# A minibinder against a Streptomyces single-stranded DNA-binding protein

The binder covered a surface of β-strands and adjoining loops on the single-stranded DNA-binding protein of Streptomyces zhihengii, where nonpolar side chains lay among charged ones. All structures and outcomes here were predicted by computation, and none was measured.

Target sequence: MNDTLVTVVGNVATNVEYRDTAAGGMARFRFAVQSRRWDRTSGNWTDGPTSFYTVFAWRSLAANLAASVSVGEPLVVHGRLKVREEDGDGRRRTYVDIDALAAGHDLTRGTAAFRRAPRPEAQVSARQESADGAEQGDPGVGASSPQPRCNAKS

Starting 92-residue binder: MKRRLSSRQRRALAREALARFFAELDGSYSRKAILDALSDGQKYNIDGVSFRISAFEDNGEVFFRFTFEDDGDEPTQWMSLEAAKELIEEAR

Co-folded model of the target and the binder:
């Protein structure tokens, strides 16, 4: 499958809608990208076209976006571009969707505080308990162990 | 010496301005009324901050654009009508 990858810079235009699904979380919001253009007649920058996207995010990215981002905030969004058409209300409407692979605050417009998302404690604990019970030194023991091959009885 | 506004400050200014704007429309959220009133934009000065509000439509959805002068070439921030309603009606 040949995906079209894009990176867009703009502002969140809606609240982040978040839903838990059986396949994991999903987040959705509208995203506005305002262009500027030089107006030769006035000698000033002026507004160019505005593009509106629908950003979708899944699983951990969805949860992180829903927890981190509010309407109006500036973001950089990188993801897979899809064009979708819907018929309704007697009109055909075209939406440009982005399935986000990564997103973050646009630091040319402000600052942001980073907080690392924690891993599920139960998973980490279970793994640690297993490792402790098996004594680390074991994976095949051999993991790169020194190999003392030679201690192979020679 | 300009100070950049924080996101919290921008949100508070947007809430105040939108509350004033909708009060002028008698609490109406009519798309036509909003687009007509903001076709040329409206200027606000709140807490010493000047900015402009314009309204746009995309696929039947109304969006407000806030242009704050403290971020250089009139930086832009957007909010849908639905988000604006929620912002005004928060219990805060």
């Amino acid at each position: 499958m040949n995906d079209t990858l894009v990176t867009v810079v703009g502002n969140v235009a809606t609240n982040v809608e978040y839903r838990d699904t059986a396949a994991g979380g999903m987040a959705r919001f509208r995203f506005a990208v305002q262009s500027r253009r030089w107006d030769r007649t006035s000698g000033n920058w002026t507004d160019g076209p505005t593009s509106f996207y629908t950003v979708f995010a899944w699983r951990s990215l969805a949860a992180n976006l829903a927890a981190s981002v509010s309407v109006g905030e500036p973001l950089v969004v990188h993801g897979r571009l899809k064009v979708r058409e819907e018929d309704g209300d007697g009109r055909r409407r075209t939406y440009v969707d982005i399935d986000a692979l990564a997103a973050g605050h646009d630091l040319t417009r402000g600052t942001a505080a980073f907080r690392r998302a924690p891993r599920p404690e139960a998973q980490v604990s279970a793994r640690q308990e297993s490792a402790d019970g098996a004594e680390q030194g074991d994976p095949g023991v051999g993991a790169s162990s020194p190999q003392p091959r030679c201690n192979a009885k020679s | 010496m300009k100070r950049r506004l924080s996101s919290r400050q921008r949100r508070a200014l947007a809430r105040e301005a939108l509350a004033r704007f909708f009060a002028e429309l008698d609490g109406s959220y009519s798309r036509k009324a909003i687009l007509d009133a903001l076709s040329d934009g409206q200027k606000y000065n709140i807490d010493g901050v000047s900015f402009r509000i314009s309204a746009f439509e995309d696929n039947g959805e109304v969006f407000f654009r806030f242009t704050f002068e403290d971020d250089g070439d009139e930086p832009t921030q957007w909010m849908s009508l639905e988000a604006a309603k929620e912002l005004i009606e928060e219990a805060r």

Each candidate was made from, and compared with, the current lead, meaning the best design up to that point. Substituted residues are the binder's, and their contact partners are the target's.

Candidate 1 carried p.Ser7Arg/p.Trp78Phe. Ser7, in helix 1, had no stable contact, while Trp78, in strand 4, rested against Asn11, Ala13, Ala32, Thr50 and Phe52. The predicted call was better, and both substitutions were carried forward. Arg7 formed a salt bridge with Glu73, and Phe78 kept those partners except Asn11. Added charge pairing or a better-fitting ring may have helped.

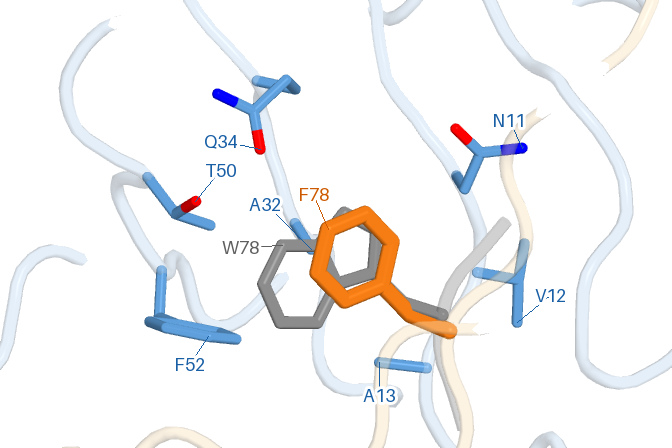
Substitution p.Trp78Phe near Ala13, Ala32, Thr50 and Phe52, with the old side chain gray, the new one orange and target residues blue. Only one of the repeated predictions is pictured each time, with dashes for its possible hydrogen bonds; only those that persist from model to model count as bonds in the text.

Candidate 2 carried p.Phe63Tyr/p.Phe78Tyr. Phe63, in strand 3, lay against Ala13, Arg30 and Phe52, and Phe78 against Ala13, Ala32, Thr50 and Phe52. Bearing these substitutions, the binder was predicted to bind far less strongly. No reliable complex emerged. Burying a hydroxyl without a hydrogen-bond partner is costly, and either tyrosine may have done so.

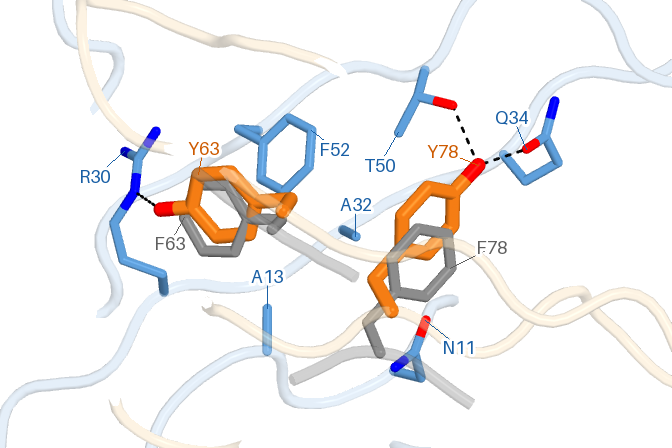
Substitutions p.Phe63Tyr/p.Phe78Tyr near target Ala13, Arg30, Ala32, Thr50 and Phe52.

Candidate 3 carried p.Arg4Glu/p.Phe63Ile. Arg4, in a loop, then had no stable partner, and Phe63 touched Ala13, Arg30 and Phe52. The variant was modelled as a severely compromised binder. Its placement was uncertain. Branched isoleucine may have replaced the flat ring poorly, although the charge reversal could also have contributed.

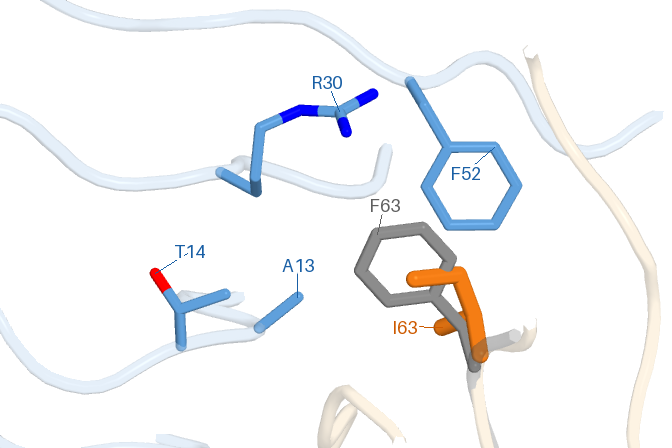
Substitution p.Phe63Ile, laid onto the earlier design's pose, near target Ala13, Arg30 and Phe52.

Candidate 4 carried p.Glu61Tyr/p.Ser80Ala. Glu61, in strand 3, formed a salt bridge with Arg30, and Ser80, in strand 4, hydrogen-bonded to Ala13 backbone to backbone. The pair was a large predicted loss for binding. No dependable pose was found. Tyrosine removed a charge and added bulk, while alanine could in principle keep the backbone bond, but the cause remained unresolved.

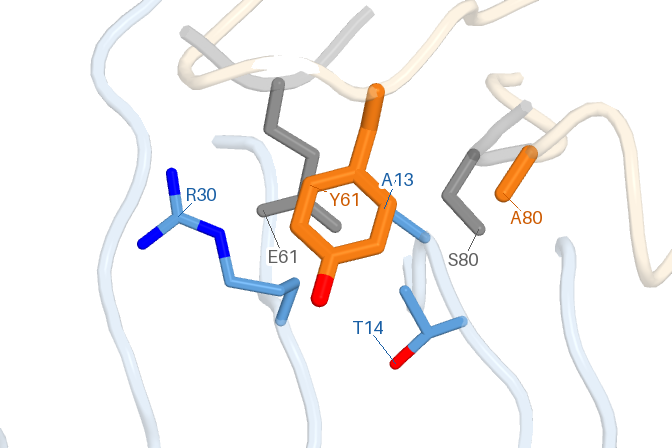
Substitutions p.Glu61Tyr/p.Ser80Ala near target Ala13, Thr14 and Arg30.

Candidate 5 carried p.Arg7Gln/p.Arg65Ile. Arg7 paired with Glu73, while Arg65, in strand 3, hydrogen-bonded to Gln34 and formed a salt bridge with Asp47. The computed effect on binding was strongly unfavorable. The binder could not be placed with confidence, possibly because neither replacement could complement the target's acidic residues.

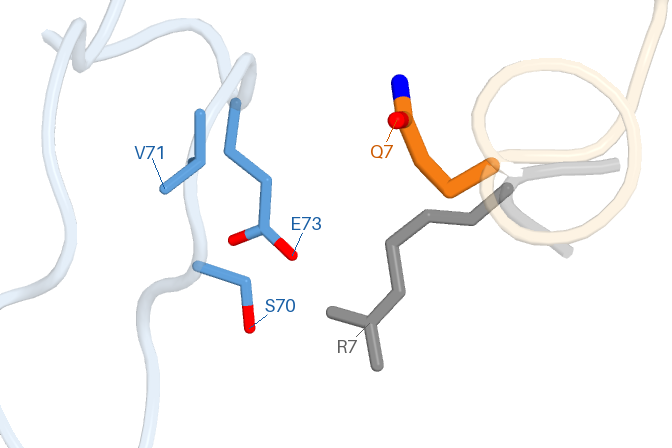
Substitution p.Arg7Gln, laid onto the earlier design's pose, near target Val71 and Glu73.

Candidate 6 carried p.Phe56Glu/p.Met79Phe/p.Ala83Val. Phe56, in strand 2, touched Phe52, Met79, in strand 4, touched Val71, and Ala83, in helix 3, only grazed Asn15 and Val71. Relative to the current lead, this was a better predicted binder, and all three substitutions were kept. Glu56 stayed against Phe52 and added a hydrogen bond to Thr50. Phe79 remained on Val71, and Val83 reached Thr14 and Val71. The new bond and fuller nonpolar packing were both plausible contributors.

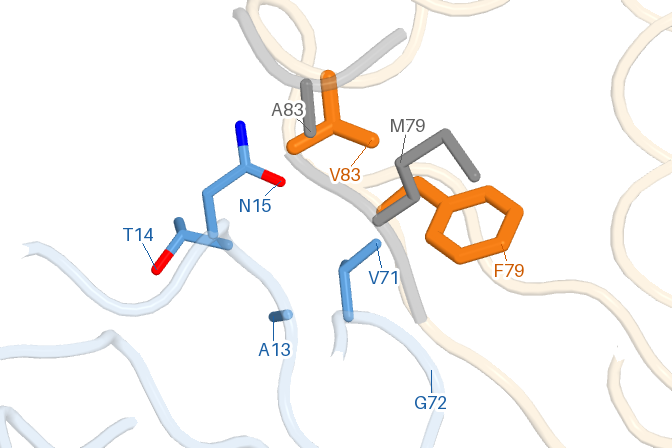
Substitutions p.Met79Phe/p.Ala83Val near target Thr14, Asn15 and Val71.

Candidate 7 carried p.Arg4Leu/p.Asn59His. Arg4 now hydrogen-bonded to the backbone of Arg109. Asn59, in a loop, lay against Arg93 and Tyr95, bonding to Arg93 through its own backbone and to the backbone of Thr94. The prediction came out worse. Leu4 had no lasting contact, and His59 kept everything but the Arg93 bond. Either missing hydrogen bond could explain the decline.

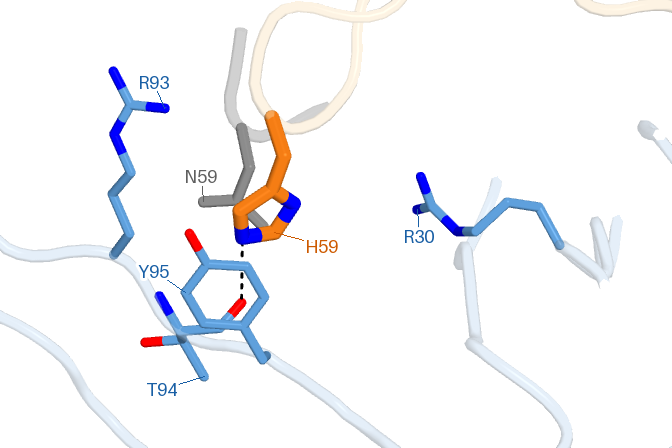
Substitution p.Asn59His near target Arg93, Thr94 and Tyr95.

Candidate 8 carried p.Arg65Met/p.Val83Thr. Arg65 paired with Asp47, and Val83 sat against Thr14 and Val71. With these substitutions, the binder was expected to bind less strongly. Met65 only brushed Gln34 and Asp47, and the more polar Thr83 kept Val71 alone. Binder Asp73 also lost its backbone bond to Arg109. New contacts, including a salt bridge from binder Arg52 to Asp47, apparently did not compensate.

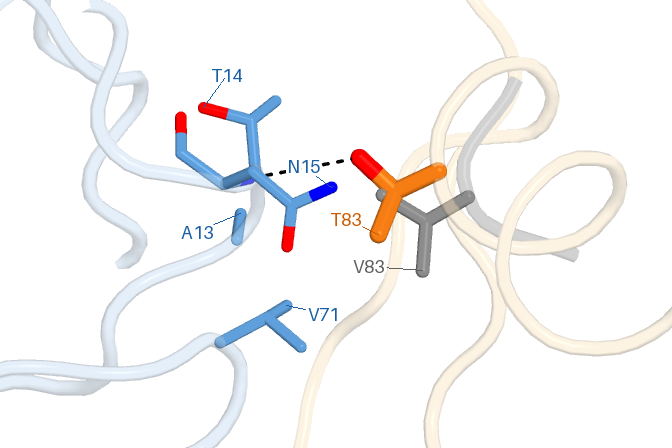
Substitution p.Val83Thr near target Thr14, Asn15 and Val71.

Candidate 9 carried p.Arg7His/p.Glu86Asn. Arg7 lay against Glu73, and Glu86, in helix 3, hydrogen-bonded to Asn15. The variant was modelled as roughly equivalent to the current lead and was not adopted. His7 still touched Glu73, whereas Asn86 scarcely reached Asn15. Neither a full charge at position 7 nor the Asn15 bond appeared essential.

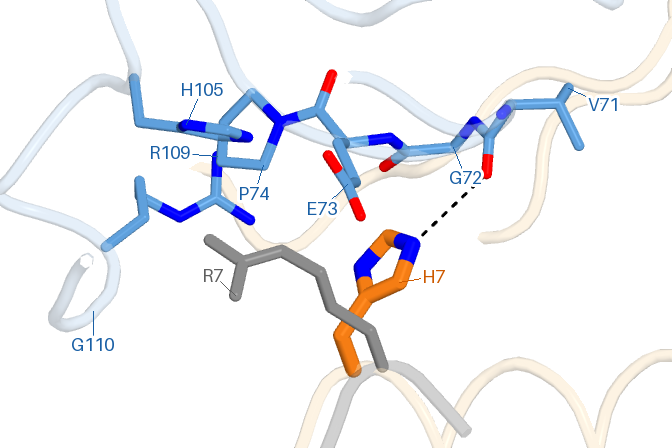
Substitution p.Arg7His near target Val71, Glu73 and Arg109.

Candidate 10 carried p.Arg10Tyr/p.Ser80Pro. Arg10, in helix 1, had no regular partner, and Ser80 made the backbone bond with Ala13. The combination was a large computed loss for binding. Tyr10 also found no partner. Pro80 touched Thr14 but lost the Ala13 bond, and the binder's Phe78, Val83 and Glu86 lost contact with Gln34, Thr14 and Asn15, respectively. Proline lacks a backbone amide hydrogen and probably disrupted the strand pairing.

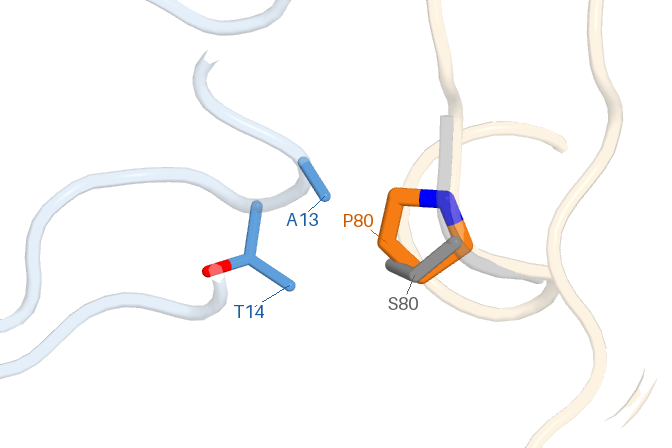
Substitution p.Ser80Pro near target Ala13 and Thr14.

Candidate 11 carried p.Glu56Met/p.Glu61His/p.Glu74Ala. Glu56 bonded to Thr50 and touched Phe52, Glu61 paired with Arg30, and Glu74, in a loop, grazed Arg109. The predicted effect on binding was essentially null, and the lead stood. Met56 lay against Thr50 and Phe52, His61 only skimmed Arg30 and Tyr95, and Ala74 still grazed Arg109. Binder Phe78 left Phe52, while binder Arg65 and Pro75 gained packing on Asp47 and Arg109, respectively. Such packing may have offset the lost polar bonds.

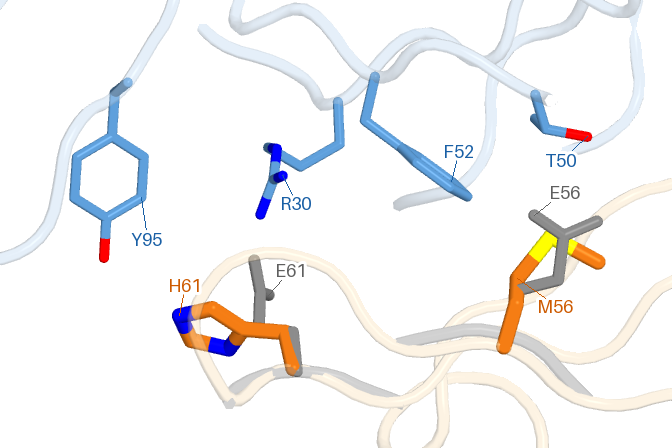
Substitutions p.Glu56Met/p.Glu61His near target Arg30, Thr50, Phe52 and Tyr95.

Candidate 12 carried p.Arg4Lys/p.Glu56Asp. Arg4 bonded to the Arg109 backbone, and Glu56 contacted Thr50 and Phe52. Against the current lead, this was a far poorer predicted binder. Lys4 made no stable contact. The shorter Asp56 stayed on Phe52 but exchanged Thr50 for a salt bridge with Arg30. Binder Asp58 lost both Arg30 and Phe52, and binder Asn59 lost its Thr94 bond. Asp56 may therefore have displaced a more useful neighbor.

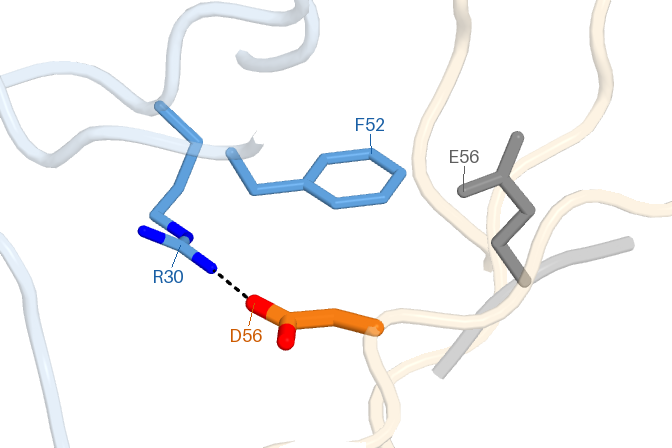
Substitution p.Glu56Asp near target Arg30 and Phe52, with the old binder laid onto the new pose.

Candidate 13 carried p.Arg7Lys/p.Asp58Gly. Arg7 touched Glu73, while Asp58, in strand 2, paired with Arg30 and lay against Phe52. The computed call was far worse. Lys7 formed a salt bridge with Glu73, but Gly58 hardly reached either partner. Binder Asn59 lost packing on Arg93, and binder Asp73 its backbone bond to Arg109. Since position 7 had tolerated histidine, removal of the Asp58 side chain was the likelier cause.

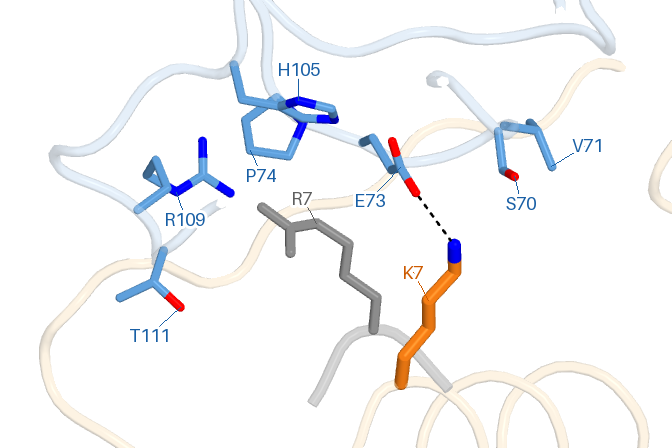
Substitution p.Arg7Lys near target Val71, Glu73 and Arg109.

Candidate 14 carried p.Glu74Arg/p.Glu86His. Glu74 grazed Arg109, and Glu86 bonded to Asn15. Bearing this pair, the binder was predicted to bind with about unchanged strength, and the lead was retained. Neither new residue held a contact, and binder Asp73 lost its backbone bond to Arg109. These interactions seemed to contribute little.

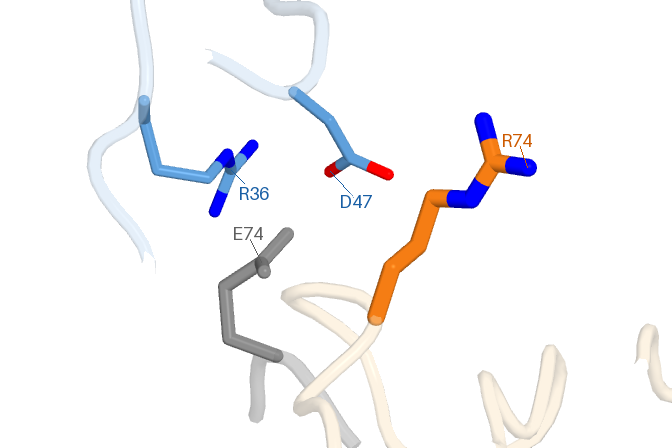
Substitution p.Glu74Arg with target Arg36 and Asp47.

Candidate 15 carried p.Thr67Arg/p.Thr76Pro. Thr67, in strand 3, had no stable contact, and Thr76, in a loop, hydrogen-bonded to Gln34. The variant was modelled as an improved binder and became the lead. Arg67 formed a salt bridge with Asp47, despite approaching the like-charged Arg36, and Pro76 rested against Gln34. Binder Pro75 gained packing on Arg109, while binder Asn59 lost its packing on Arg93. The added charge pair or a stiffer loop may have been responsible.

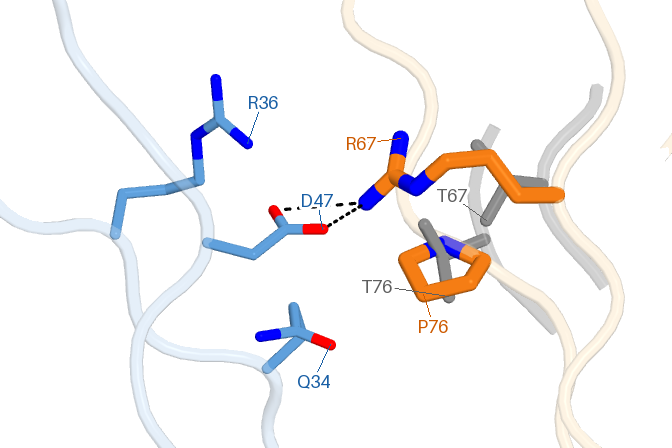
Substitutions p.Thr67Arg/p.Thr76Pro near target Gln34, Arg36 and Asp47.

Candidate 15 was the best design overall, with a confidently modelled interface and far better predicted binding than the start. It combined the substitutions of candidates 1, 6 and 15.

Final sequence: MKRRLSRRQRRALAREALARFFAELDGSYSRKAILDALSDGQKYNIDGVSFRISAEEDNGEVFFRFRFEDDGDEPPQFFSLEVAKELIEEAR

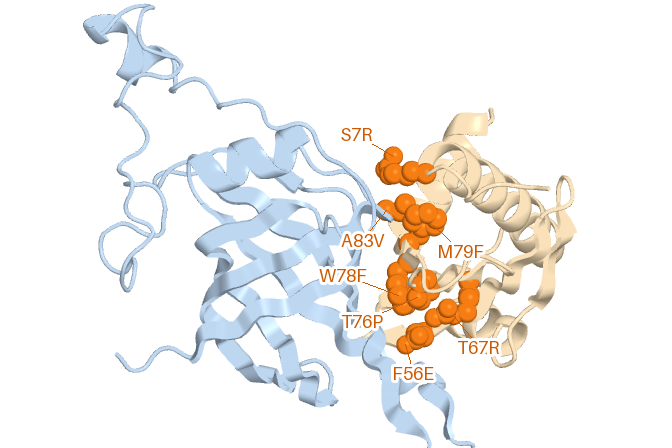
The final complex, with the target pale blue, the binder pale orange and side chains differing from the start as orange spheres.

Because no substitution was tested alone, individual preferences remained inferences. The predictions favored phenylalanine at binder positions 63 and 78, covering the target patch of Ala13, Ala32, Thr50 and Phe52, and Ser80 pairing with the Ala13 backbone. Nonpolar Phe79 and Val83 suited target Val71.

Around this center, the predictions favored binder Asp58 against target Arg30, Asn59 against Arg93 to Tyr95, Arg65 and Arg67 against Asp47, and Pro76 against Gln34. Binder position 56 accepted long side chains, glutamate or methionine, and position 7 accepted arginine or histidine facing target Glu73. Binder positions 74 and 86 were tolerant, and position 61 accepted histidine as well as glutamate.

The predictions argued against tyrosine at the central phenylalanines, isoleucine at 63, proline at 80, aspartate at 56, glycine at 58 and uncharged residues at 65. Every variant replacing binder Arg4 also fared worse, so it was safer left in place.